Side-chain edits in an antibody against a thioredoxin family protein

The starting design was an antibody Fv modelled against a thioredoxin family protein from Mycoplasmatota.

Target sequence: MSTKIKETTKSGIFPAITNDKQALVVFHQKNCGACIMLEPVLEKLVEKKDVVVYKVDIHNDMEYTREVGIQGTPTILVYEFGKLVNTLVGYRSLDQLLKAL

Starting design: VH: EVQLVQSGAEVKKPGSSVKVSCKASGGIFRLSAISWVRQAPGQGLEWMGVILIIGDIKNYAQKFQGRVTITADESTSTAYMELSSLRSEDTAVYYCARMDVVDTSFPYWGQGTLVTVSS VL: NFMLTQPHSVSESPGKTVTISCTRSSGSIRSLAVQWYQQRPGSAPTTVIYEDDERPSGVPDRFSGSIDSSSNSASLTISGLKTEDEADYYCQSFDDARLITVFGGGTKLTVL

Antibody residues are marked HC (heavy chain) or LC (light chain), and unmarked residues belong to the target. Numbering is sequential along each chain. All structures and outcomes described here were computed, not measured.

CDR-H2 and CDR-L3 lay against a largely nonpolar helical patch around Gly33 and Met37. In CDR-H3, HC Val101 covered Met37 and Pro40, while HC Val102 reached Val41, Lys44 and Leu94. Both chains gripped Tyr91 in a target loop, and the light chain faced the polar helix residues Asp95 and Gln96.

1. HC V101Q, in CDR-H3, was predicted to bind far more weakly than the start. The valine had rested on Met37 and Pro40, with its backbone hydrogen-bonded to Tyr91. The variant could not be placed reliably, but a polar amide probably suited this greasy surface poorly.

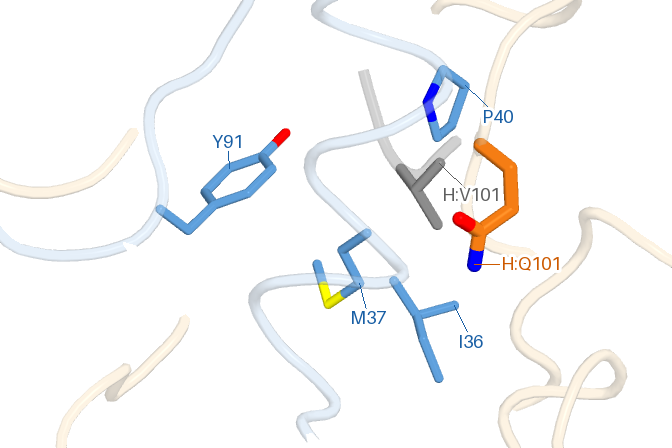
HC V101Q laid onto the earlier pose, with the old side chain gray, the new one orange and target Ile36, Met37, Pro40 and Tyr91 blue. Here and below, any dashes link polar atoms that lie close in one sampled model; some don't hold up in repeat predictions, and the text doesn't count them.

2. HC G55F, in CDR-H2, came out far behind in the prediction. Glycine had only grazed Ile36, and no dependable pose emerged with phenylalanine. The loop may have lacked room for a ring or needed glycine's backbone freedom.

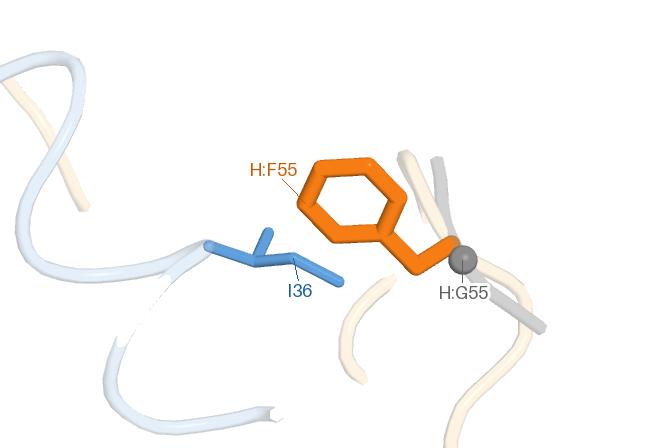
HC G55F laid onto the earlier pose beside Ile36.

3. With LC L99W, in CDR-L3, predicted affinity decreased sharply. Leucine had fitted against Gly33 and Ala34, small residues that allow a close approach to the helix. The variant's placement was uncertain, and tryptophan's double ring was perhaps too large.

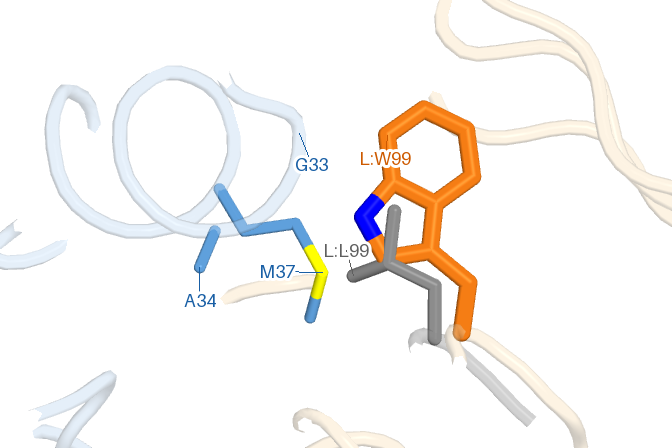
LC L99W with Gly33, Ala34 and Met37.

4. HC L52I + LC L32D + LC E51R ranked far lower. HC Leu52 had covered Gly33 and Met37, LC Leu32 had leaned on Tyr91, and LC Glu51 had sat near the similarly charged Asp95. Arginine might have eased that repulsion, whereas aspartate would have replaced a nonpolar contact with a charge and isoleucine moved a branch toward the backbone. Without a trustworthy pose or separate variants, no single edit could be blamed.

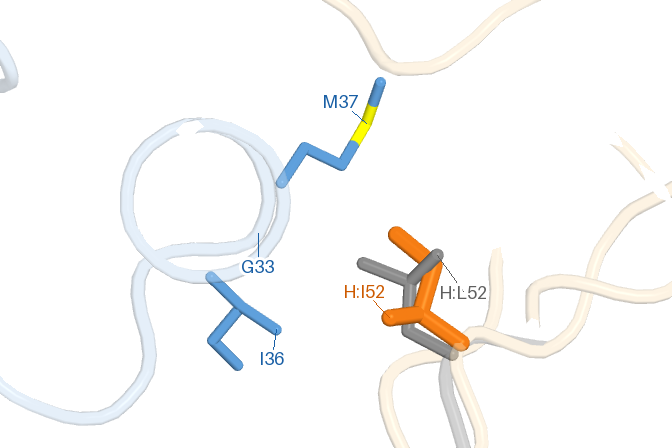
HC L52I laid onto the earlier pose near Gly33, Ile36 and Met37.

5. HC V102M, in CDR-H3, was predicted to bind much more weakly, so the start remained the best design so far. Valine had nestled among Val41, Lys44 and Leu94, with backbone hydrogen bonds to Tyr91 and Leu94. Methionine gave no convincing pose, which suggested that a longer side chain fitted poorly.

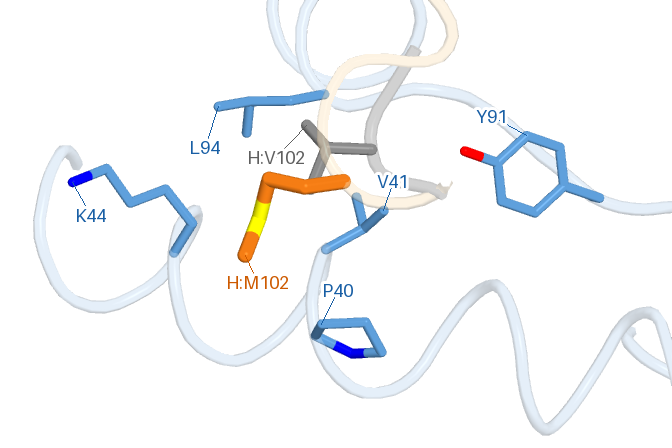
HC V102M with Pro40, Val41, Lys44, Tyr91 and Leu94.

6. LC A33T, in CDR-L1, came out far ahead in the prediction and was carried forward. Alanine and threonine both merely brushed Gln96, so direct contact did not explain the gain. Elsewhere, HC Leu31 and HC Ile54 met Pro40 and LC Glu51 met Gln96, while HC Ile57 left Asn31, HC Val101 left Pro40 and HC Val102 lost its bond to Tyr91. The branched threonine may have altered how the loops were seated.

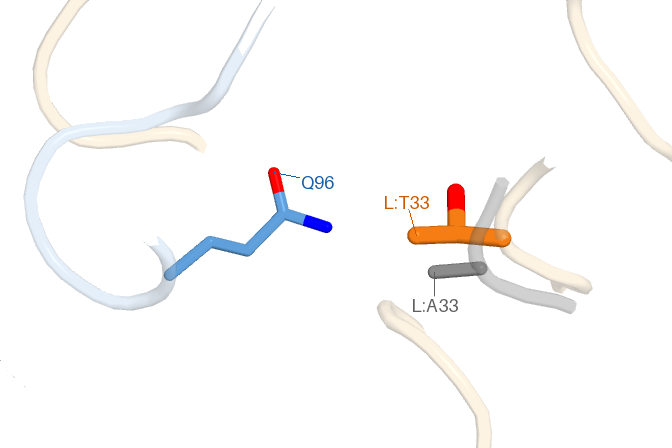
LC A33T near Gln96, with the old binder laid onto the new pose.

7. With HC I57V + HC P107V + LC L99F, predicted affinity increased, and all three edits were kept. In CDR-H2, the shorter HC Val57 lay on Gly33 and Met37 instead of Ile36. LC Phe99 pressed against Met37 and Tyr91, where leucine had by then hardly reached Met37. HC position 107 made no lasting target contact in either form, and LC Glu51 lost a hydrogen bond to Ser93. A single aromatic ring plausibly suited the methionine and tyrosine, but its contribution was not isolated.

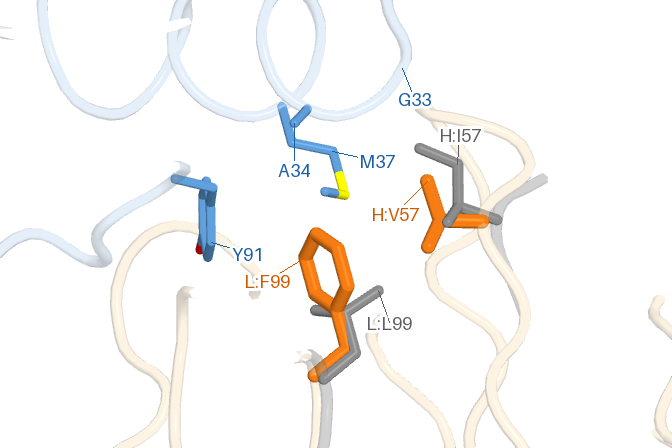
HC I57V + LC L99F near Gly33, Ala34, Met37 and Tyr91, with the old binder laid onto the new pose.

8. LC D96Y, in CDR-L3, ranked about level with the best design so far and was not kept. Aspartate had touched Tyr91 and Arg92 and hydrogen-bonded to Ser93 and Gln96. Tyrosine instead lay across Ala34, Met37, Gly90 and Tyr91. Other binder residues gained hydrogen bonds to Ser93, Asp95 and Gln96, while HC Val102 lost its packing against Leu94. These exchanges appeared to cancel.

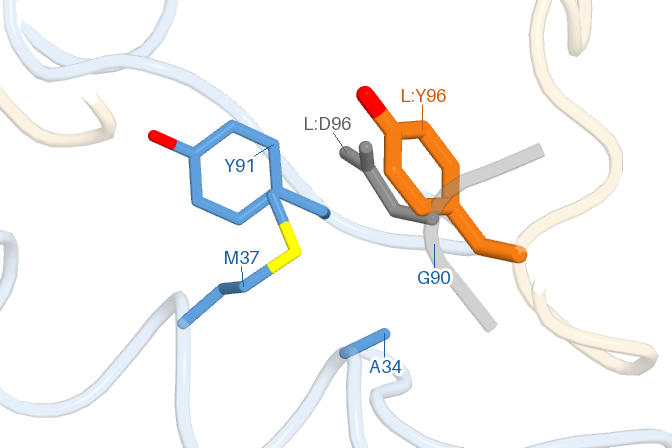
LC D96Y near Ala34, Met37, Gly90 and Tyr91, with the old binder laid onto the new pose.

9. HC G55V ranked lower. Valine settled against Gly33, Ile36 and Met37, a surface that glycine had only skimmed. The added contact did not account for the loss, but as with phenylalanine, a side chain here may have crowded or strained CDR-H2.

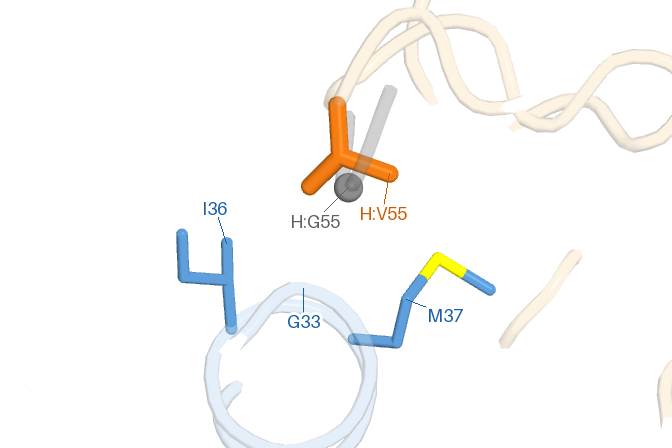
HC G55V with Gly33, Ile36 and Met37.

10. HC V101F was predicted to bind more tightly and became the best design so far. The backbone hydrogen bond to Tyr91 persisted, and the ring added contacts with Met37, Pro40 and Tyr91, probably covering nonpolar surface that valine had left open. The pose also shifted. HC Leu52 met Gly33, and HC Asp103 gained a salt bridge to Lys44 and a backbone hydrogen bond with Asp95. Packing was lost between HC Val102 and Leu94, and between LC Asp96 and Tyr91.

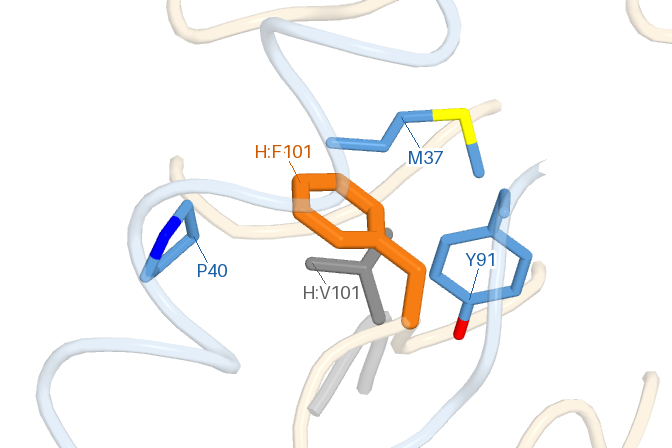
HC V101F with Met37, Pro40 and Tyr91.

11. With HC V102F, predicted affinity decreased greatly. The ring retained valine's contacts with Pro40 and Lys44 and added Val41, and the backbone bond to Leu94 survived. However, HC Asp103 lost its salt bridge and HC Leu52 left Gly33. Together with the methionine result, this suggested that extra bulk here disturbed the surrounding fit.

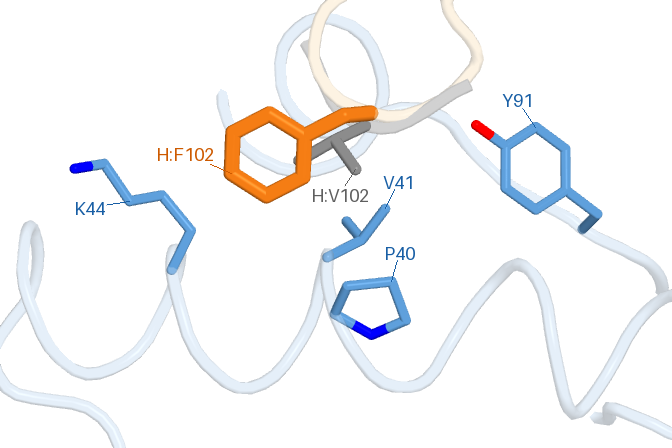
HC V102F with Pro40, Val41, Lys44 and Tyr91.

12. HC D103Q, in CDR-H3, left predicted affinity about unchanged and was set aside. Glutamine gave up the Lys44 salt bridge, kept the backbone bond with Asp95 and added hydrogen bonds to Ser93 and Asp95. LC Asp53 also paired with Lys99, and LC Glu51 and LC Glu54 no longer lay close to Asp95. One polar network seemed to substitute for another.

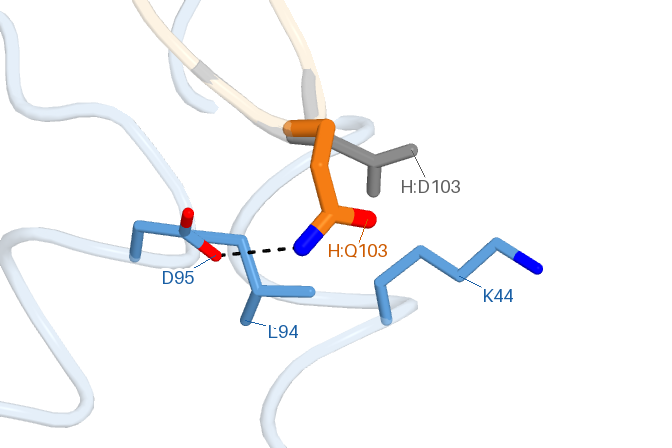
HC D103Q with Lys44, Leu94 and Asp95.

13. HC F101I came out roughly even in the prediction, and phenylalanine stayed. Isoleucine preserved the contacts with Met37 and Pro40 and the backbone bond to Tyr91, but no longer packed against that tyrosine, which LC Asp96 now met. A sizeable hydrophobic group apparently mattered more than aromaticity.

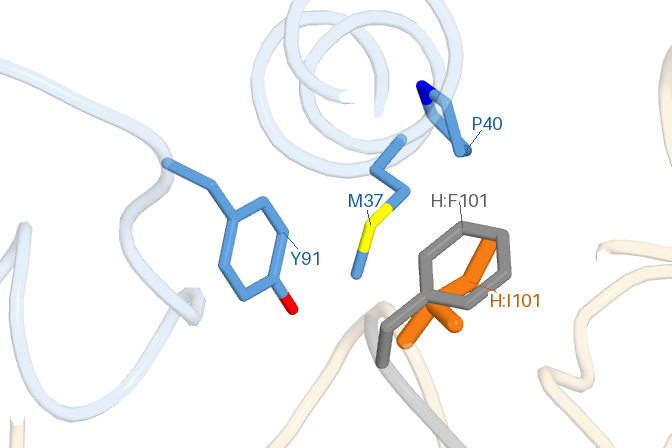
HC F101I with Met37, Pro40 and Tyr91.

14. LC E51N, in CDR-L2, was predicted to bind more weakly. Asparagine removed the negative charge near Asp95 and remained against Gln96, but hydrogen-bonded to Gln96 instead of Ser93. Glutamate's longer reach to Ser93 may have been worth more than relief from repulsion.

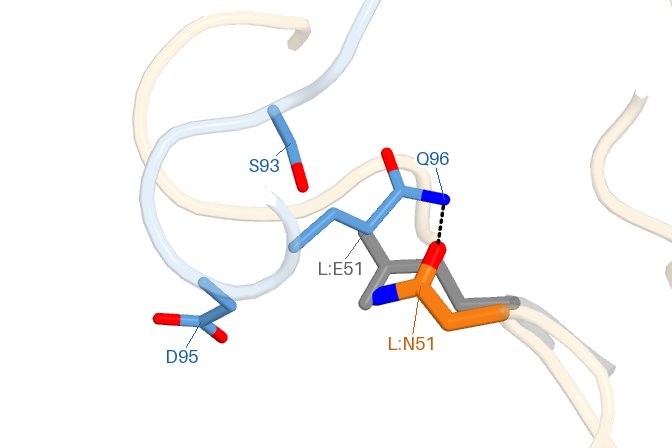
LC E51N with Ser93, Asp95 and Gln96.

15. LC R30F, in CDR-L1, ranked about the same and was not adopted. Both side chains made only glancing contact with Arg92, so the position was probably too peripheral for charge or shape to matter.

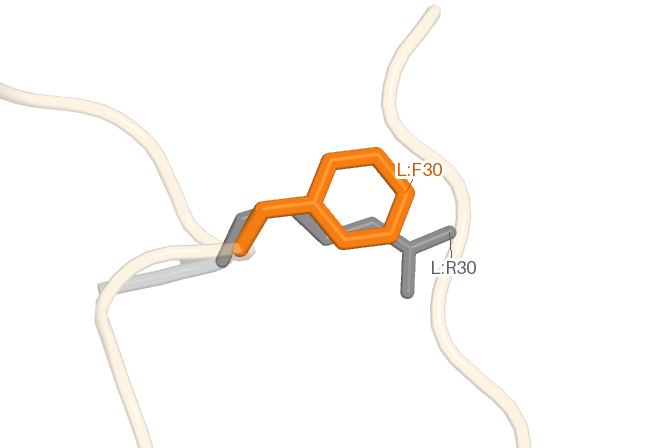
LC R30F, with no target residue near enough to be drawn.

16. LC T33P came out behind in the prediction. Proline made fuller contact with Gln96 than threonine had, and the LC Ser31 backbone gained a hydrogen bond to Arg92, so the contacts left the decline unexplained. Proline's rigid backbone or lack of a hydroxyl might have been responsible.

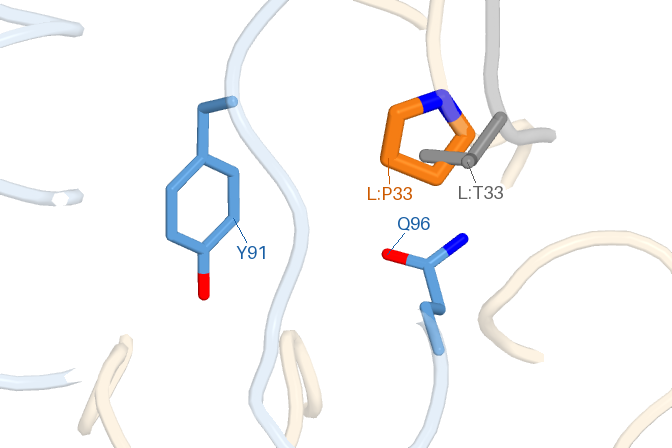
LC T33P with Tyr91 and Gln96.

17. HC F101I + LC T33A + LC D96Y ranked lower. HC Ile101 again held Met37 and Pro40 without packing against Tyr91, and LC Ala33, like threonine, scarcely reached Gln96. LC Tyr96 lay on Ala34 and Tyr91 but lacked aspartate's hydrogen bond to the Tyr91 backbone. The earlier single edits pointed to the loss of threonine as the likeliest cause, although this trial could not separate the three.

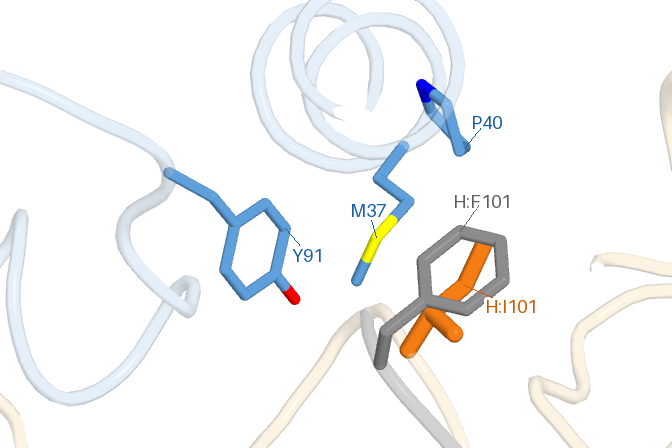
HC F101I beside Met37, Pro40 and Tyr91.

The best design overall came from trial 10. It carried HC I57V + HC V101F + HC P107V + LC A33T + LC L99F, had a confidently modelled interface and was predicted to bind far more tightly than the start.

Final design: VH: EVQLVQSGAEVKKPGSSVKVSCKASGGIFRLSAISWVRQAPGQGLEWMGVILIIGDVKNYAQKFQGRVTITADESTSTAYMELSSLRSEDTAVYYCARMDFVDTSFVYWGQGTLVTVSS VL: NFMLTQPHSVSESPGKTVTISCTRSSGSIRSLTVQWYQQRPGSAPTTVIYEDDERPSGVPDRFSGSIDSSSNSASLTISGLKTEDEADYYCQSFDDARFITVFGGGTKLTVL

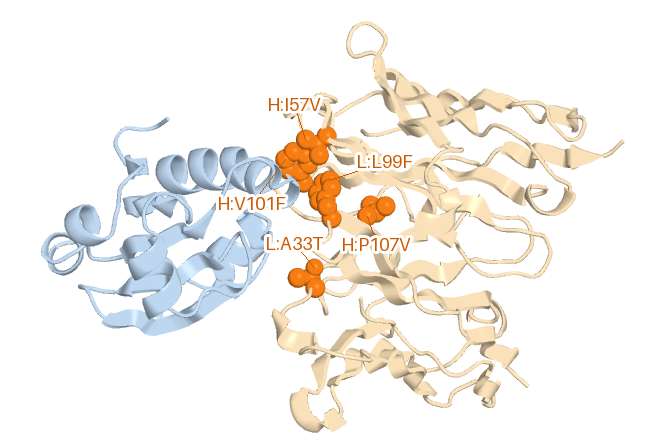
The final complex, with the target pale blue, the binder pale orange and side chains that differ from the start as orange spheres.

The predictions favored hydrophobic cover over Gly33, Met37, Pro40 and Tyr91. This came from phenylalanine or isoleucine at HC 101, alongside HC Leu31, HC Leu52 and LC Phe99. They also favored a compact valine at HC 102, glycine at HC 55 and threonine at LC 33, despite that threonine's slight contact. Along the polar edge, glutamate was preferred at LC 51, while HC 103 accepted aspartate or glutamine and LC 96 tolerated tyrosine as a single edit. The choices to avoid, by these predictions, were a polar amide at HC 101, added bulk at HC 55 or HC 102, tryptophan at LC 99, asparagine at LC 51, and alanine or proline at LC 33.